# Antibody substitutions against 6,7-dimethyl-8-ribityllumazine synthase

The target is 6,7-dimethyl-8-ribityllumazine synthase from Rhodospirillales.

Target sequence: MPKKSGVAIVVGSFHKNECETMLAAAAGAIKERGMKLRAVVRVPGSYEKPLATKRLLQRDDVDAVVVLGIIEHGETAHGRVMGQSVSDALVNMQLDFMKPIGIGIIGPEVFPTQIQPRLVGHAVAAVAAVEVMLTGAESPYEV

Starting antibody Fv, with VH and VL each numbered sequentially: VH: QVQLVQSGAEVKKPGSSVKVSCKASGGTSTAGWIHWVRQAPGQGLEWIGRIFFKLGITNYNQKFKGRATITADKSTSTAYMELSSLRSEDTAVYYCARKGTNRLRREEYWGQGTLVTVSS VL: QIQLTQSPSSLSASVGDRVTITCSASSSDNDMYWYQQKPGKAPKAWIYYTDDLLSGVPSRFSGSGSGTDYTLTISSLQPEDFATYYCQQSEGETLTFGGGTKVEIK

The predicted pose of the binder on its target:
Amino acid sequence: MPKKSGVAIVVGSFHKNECETMLAAAAGAIKERGMKLRAVVRVPGSYEKPLATKRLLQRDDVDAVVVLGIIEHGETAHGRVMGQSVSDALVNMQLDFMKPIGIGIIGPEVFPTQIQPRLVGHAVAAVAAVEVMLTGAESPYEV
Amino acid sequence: QVQLVQSGAEVKKPGSSVKVSCKASGGTSTAGWIHWVRQAPGQGLEWIGRIFFKLGITNYNQKFKGRATITADKSTSTAYMELSSLRSEDTAVYYCARKGTNRLRREEYWGQGTLVTVSS
Amino acid sequence: QIQLTQSPSSLSASVGDRVTITCSASSSDNDMYWYQQKPGKAPKAWIYYTDDLLSGVPSRFSGSGSGTDYTLTISSLQPEDFATYYCQQSEGETLTFGGGTKVEIK
């Protein structure tokens, strides 16, 4: 039987109701897939997600992190720059710690009407990605 | 296979320092955290601290903060633990260990131990 | 900082006996790990994640527990099981070992 993997969630605080919807969906998906939710860390915005994630990845009881939030389209390129910067940091962290990070950040460049239909799907997909990466066996890919 | 080989036994005077090495070899030998644990004669295991080999991130048991310094040299795949201001109660066998990296890769490896004797 | 209280500190038992070692933790959220150590040897990891036996560990060993109370059980003690057993727990970035339980032949 697969053992329960420990998963933590980092979630943004902008668009609080939408982020709570994503959090609930991710937490439910974690439980449904037989994983254990170890922590929920709420952060002000997307720039705070990398540090919160890095802290969690250092825990022995955290095998993966799911990162949730929303980056809207705005009048400037700030959302696009933030989205790229945060994503790069999270991808590099995944490689550094050899632990999967499920990225469920809606955007950048999302308009408000596009947010609601993506909440549950993005959150669940981030959890699914974590599960796939955690099921790696030692035999087929060890040298 | 993963193997951790430690430096040899040392005899030290009180007030001095000791630096123990732990050379890692084999497959995933430098993946994740290298831990340092000591055991005084007839006593239990005591965690000193750890280092994340790739990034150099360290964490210490509060008891040793200020006296213990854990470092790593990626070019030689070697971790080090230095303990300063030695006292007789620091006499112990010092172990390095690579603990399992996640729920799917749980292999744990220990060095052979290094006896450090502190006597006047 | 986690504090682990392991009991008993030593016990004497006969081959075939059921042996139970307990470890009480100050934190209720983390899994317990167990180590076996024989004299003159480095410790060996024995049980990860409270109840997950590592490779090569005989099935007579089991781990259980939740909250603050954890146990290691040997269902039918064998001669090779005489050793000292340590519990270990992590919280955040730090680790703590229990004081150990020496299992001796009666």

All structures and effects here come from comparing computed predictions, and none is measured.

## Trial 1: VH W33L

Problem: True or false: the VH W33L variant is predicted to bind less tightly than the starting design.

Solution: True. VH Trp33, in CDR-H1, rests against target Gln58, and with leucine the complex cannot be modelled reliably. The broad ring may give support that a smaller side chain cannot. The start remains the working design.

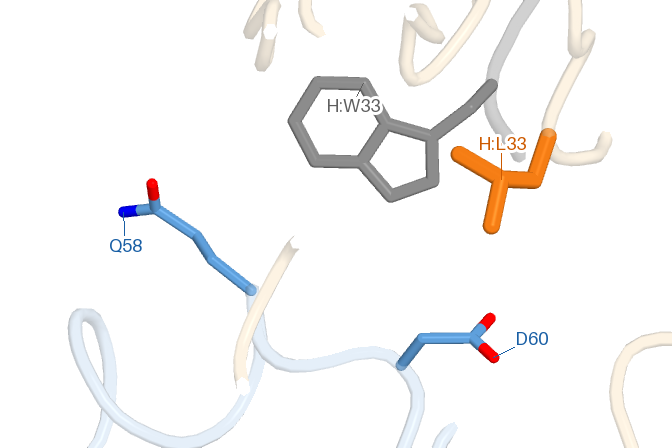
VH W33L near target Gln58 and Asp60, with the old side chain gray, the new one orange and target residues blue. Each close-up shows one of several predicted models, with close polar atoms joined by dashes; the discussion ignores those that don't recur across predictions.

## Trial 2: VH F52P + VH R103Y + VL E93H

Problem: Determine whether predicted binding rises after these substitutions.

Solution: No, it falls sharply. In the working design, VH Phe52 lies against target Asp96 and Phe97, VH Arg103 forms a salt bridge with target Asp63, and VL Glu93 grazes target Gln58. The variant has no dependable placement. Losing the ring at VH 52 or the charge at VH 103 could hurt, but the effects cannot be separated.

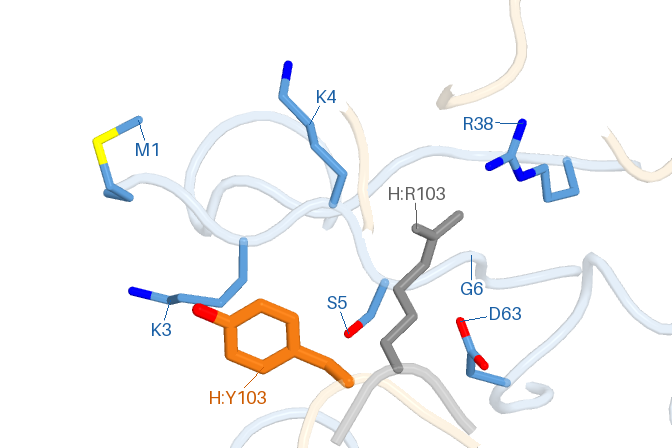
VH R103Y near target Lys4, Ser5, Arg38 and Asp63.

## Trial 3: VL E93Q

Problem: Weaker or stronger in prediction: the binder with VL E93Q?

Solution: Neither. Where VL Glu93 in CDR-L3 only brushes target Gln58, glutamine packs against it and forms a hydrogen bond. That bond may merely replace one with water. The working design is unchanged.

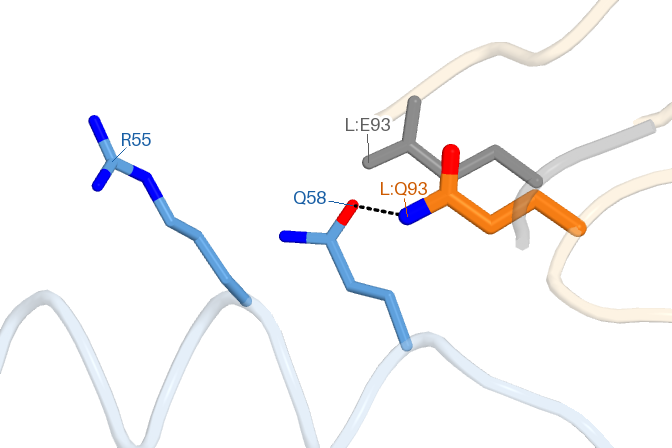
VL E93Q near target Arg55 and Gln58.

## Trial 4: VH T101P

Problem: In what direction, if any, would VH T101P move predicted binding?

Solution: Upward. VH Thr101, in CDR-H3, scarcely reaches target Lys99, whereas proline settles against target Met98. Its nonpolar ring suits methionine and may also stiffen the loop. VH T101P joins the working design.

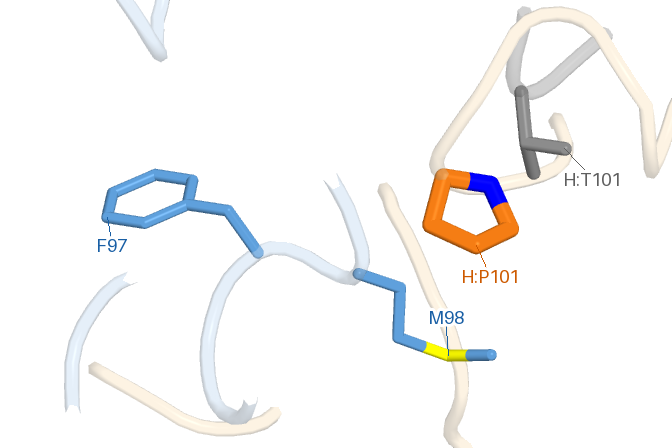
VH T101P near target Phe97 and Met98.

## Trial 5: VH R103D + VL D29Y + VL Y49W

Problem: True or false: this variant is expected to bind less tightly than the working design.

Solution: True, by a wide margin. Beforehand, VH Arg103 bonds to target Ser5 and Asp63, while VL Asp29 and Tyr49 make only glancing contacts. No reliable arrangement emerges afterward. Aspartate at VH 103 could repel target Asp63, though the two larger VL side chains may also contribute.

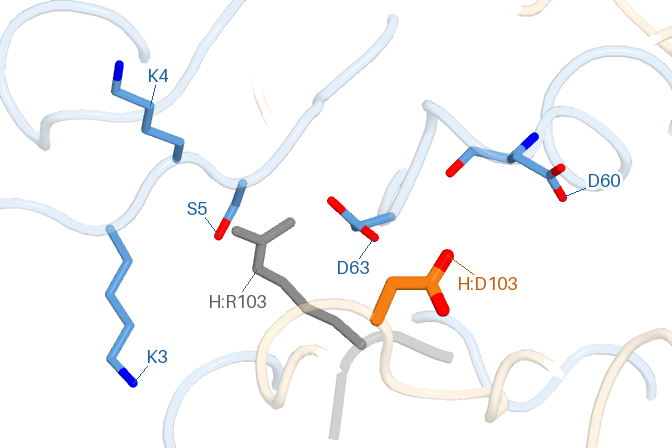
VH R103D near target Ser5, Asp60 and Asp63.

## Trial 6: VH R103L

Problem: Determine whether computed binding rises after VH R103L.

Solution: No, it falls. Leucine gives up the hydrogen bond to target Ser5 and the salt bridge to target Asp63, leaning on target Leu134 instead. The binder shifts, and VH Asn102 loses its bond to the target Met98 backbone. VH Asn102 and VL Tyr49 now engage target Asp63, but these neutral partners apparently do not make up for arginine.

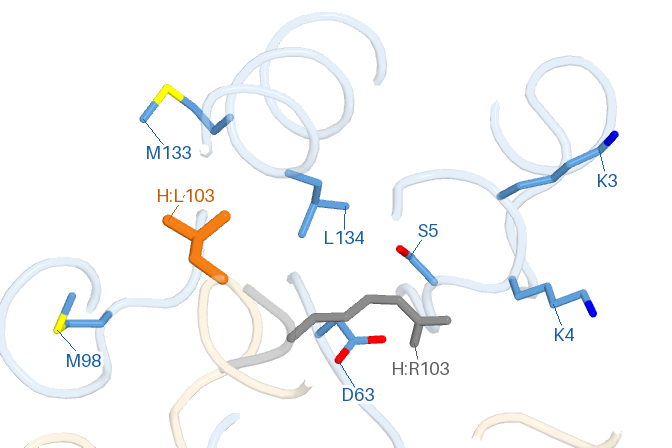
VH R103L near target Ser5, Asp63 and Leu134.

## Trial 7: VH G32Y + VL L54N + VL E91Y

Problem: Weaker or stronger, as modelled: the binder with these substitutions?

Solution: Neither. None of the three positions holds a consistent target contact before or after. Elsewhere, VH Ala31 gains packing against target Met98, while VH Asn102 loses its bond to that residue and VH Arg103 its packing against target Ser5. These changes may cancel, and the working design stands.

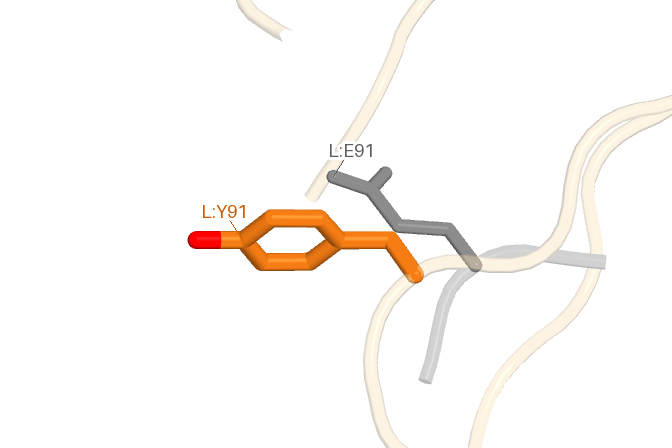
VL E91Y, with no target residue close enough to draw.

## Trial 8: VL E93T

Problem: In what direction, if any, would VL E93T move expected binding?

Solution: Upward. Threonine packs against target Gln58, which glutamate only skims. Next door, VL Gly92 gains a backbone-to-backbone hydrogen bond with target Asp60, and farther off VL Asp51 forms a salt bridge with target Lys3. Glutamine also removes the charge and reaches target Gln58, yet without benefit, so threonine's compact, branched shape probably matters. VL E93T is carried forward.

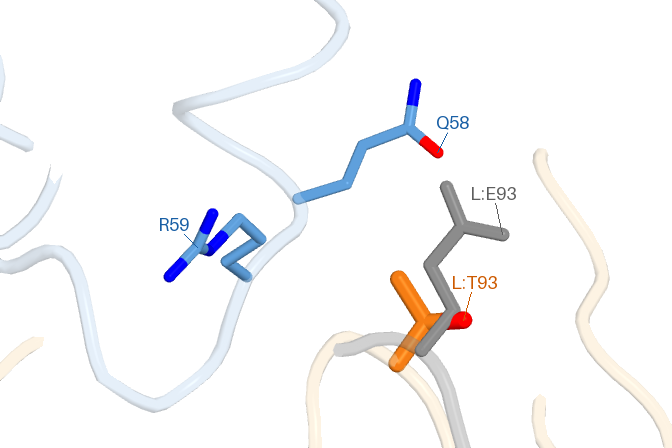
VL E93T near target Gln58 and Arg59.

## Trial 9: VH N102R + VH L104E + VL Y49N

Problem: True or false: this variant's predicted binding is weaker than the working design's.

Solution: True. VH Arg102 trades asparagine's bond to the target Met98 backbone for a salt bridge with target Asp63, but sits near the like charge of target Arg38. VH Glu104 loses leucine's packing against target Gly136, while VL residue 49 stays against target Lys3. The binder also shifts, dropping contacts elsewhere. The combined costs seem to outweigh the new salt bridge.

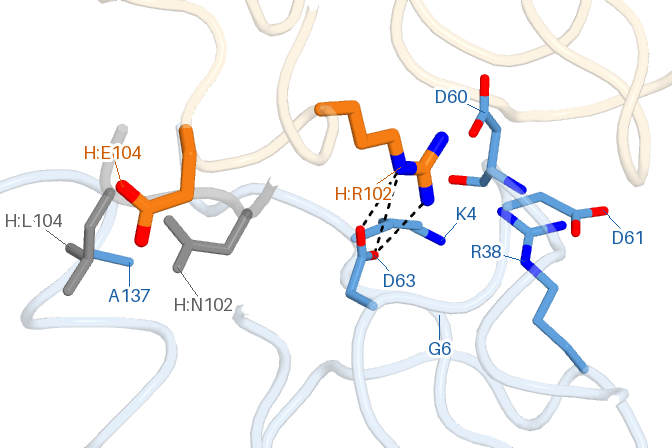
VH N102R + VH L104E near target Arg38 and Asp63, with the old binder laid onto the new pose.

## Trial 10: VH L104P

Problem: Determine whether modelled binding rises after VH L104P.

Solution: Yes, it rises. Proline lies against target Gly136, as leucine does. New packing joins VH Trp33 to target Gln58, VH Pro101 to target Lys99, and VH Arg103 to target Leu134. Proline may reshape CDR-H3 favorably enough to offset two losses, the VH Asn102 hydrogen bond and the VH Arg103 salt bridge. The working design takes VH L104P.

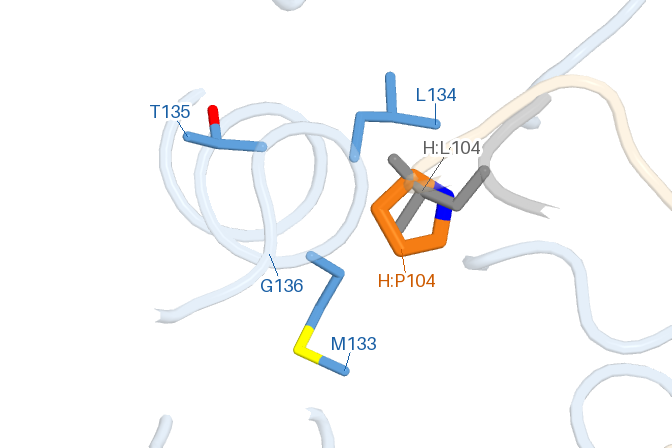
VH L104P near target Leu134 and Gly136.

## Trial 11: VH R105L

Problem: Weaker or stronger in prediction: the binder with VH R105L?

Solution: Much weaker. VH Arg105 has no lasting target contact, and leucine only grazes target Met98. Yet VH Arg103 loses its packing against target Leu134, and VL Asp29 and Asp31 lose their bonds to target Arg38. The effect looks indirect, since local contacts do not explain it.

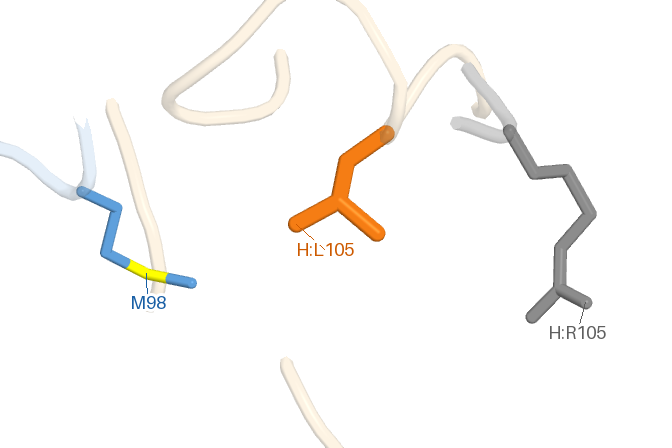
VH R105L near target Met98, with the old binder laid onto the new pose.

## Trial 12: VH W33N

Problem: In what direction, if any, would VH W33N move computed binding?

Solution: Downward. Asparagine replaces ring packing against target Gln58 with hydrogen bonds to that residue's backbone and to target Asp60. The binder moves and gains other bonds, but VH Arg50 loses its salt bridge with target Asp60, and VH Phe52 leaves target Asp96. Together with the leucine result, this suggests that tryptophan's bulk helps seat the binder.

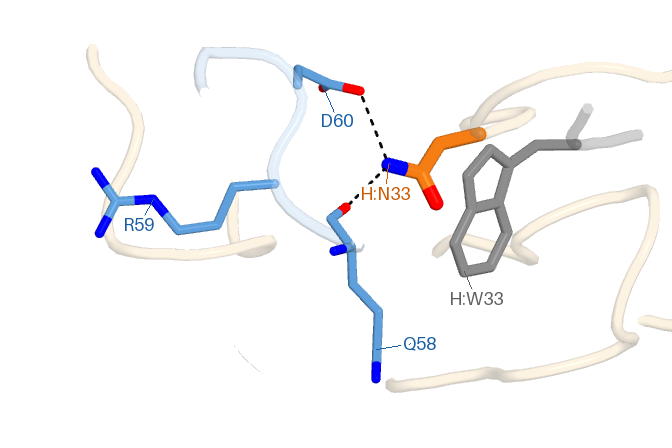
VH W33N near target Gln58, Arg59 and Asp60.

## Trial 13: VH P104L + VH R105L + VL E91Y

Problem: True or false: this variant is predicted to bind less tightly than the working design.

Solution: True. VH Leu104 keeps the contact with target Gly136, VH Leu105 meets target Met98, and VL Tyr91 finds no regular partner. The two bonds lost in trial 10 return, but the packing gained there by VH Trp33 and Pro101 disappears, as does the bond from VH Arg103 to target Ser5. No single substitution can be blamed.

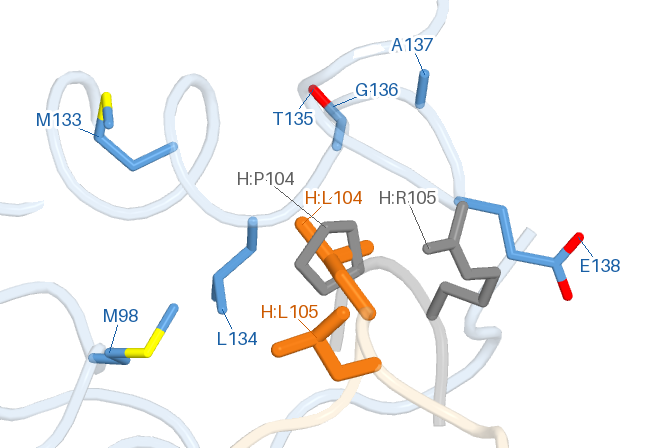
VH P104L + VH R105L near target Met98 and Gly136.

## Trial 14: VH N59H + VH P104L + VH R105L

Problem: Determine whether expected binding rises after these substitutions.

Solution: Yes, it rises. In CDR-H2, VH Asn59 has no stable target contact, whereas histidine both packs against and hydrogen-bonds to target Gln58. The two leucines make little contact. VH Asn102 regains its hydrogen bond and VH Arg103 its salt bridge, while the packing gained in trial 10 is lost. The contrast with trial 13 points toward histidine, although that variant also carries VL E91Y, so the credit is uncertain. All three substitutions are kept.

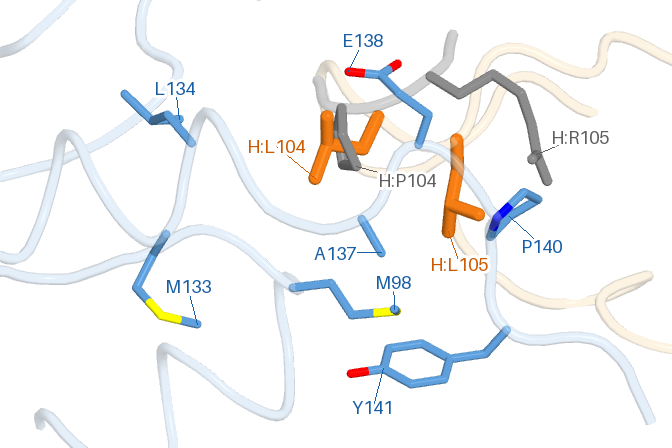
VH P104L + VH R105L near target Met98, Leu134 and Glu138.

## The resulting design

The trial 14 variant ranks highest, with far stronger predicted binding than the start and a confidently modelled interface. It carries VH N59H + VH T101P + VH R105L + VL E93T, with VH 104 back to leucine.

Final sequence: VH: QVQLVQSGAEVKKPGSSVKVSCKASGGTSTAGWIHWVRQAPGQGLEWIGRIFFKLGITHYNQKFKGRATITADKSTSTAYMELSSLRSEDTAVYYCARKGPNRLLREEYWGQGTLVTVSS VL: QIQLTQSPSSLSASVGDRVTITCSASSSDNDMYWYQQKPGKAPKAWIYYTDDLLSGVPSRFSGSGSGTDYTLTISSLQPEDFATYYCQQSEGTTLTFGGGTKVEIK

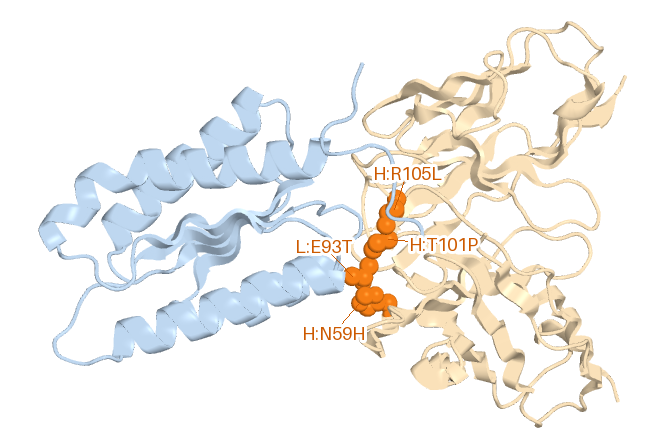
The whole final complex, with the target pale blue, the binder pale orange and side chains that differ from the start as orange spheres.

## What this target wants from a binder

Around target Gln58 and Asp60, the predictions favor close packing combined with polar bonds, supplied by positive VH Arg50, the ring of VH His59, and small VL Ser90, Gly92 and Thr93. Target Asp96, Phe97 and Met98 take nonpolar cover from VH Phe52, Leu55, Ile57 and Pro101, with a salt bridge from VH Lys54 and a hydrogen bond from VH Asn102. Opposite charges also pair VH Arg103 with target Asp63, and VL Asp51 with target Lys3.

The predictions disfavor replacing VH Arg103 or shrinking VH Trp33, even though that ring's direct packing comes and goes. VH 104 and 105 depend on context: proline at 104 helps alongside Arg105, while leucine at 105 is very costly as a lone substitution yet appears in the best design. Extra hydrogen bonds or salt bridges do not guarantee better predicted binding, especially when the binder shifts and gives up existing contacts.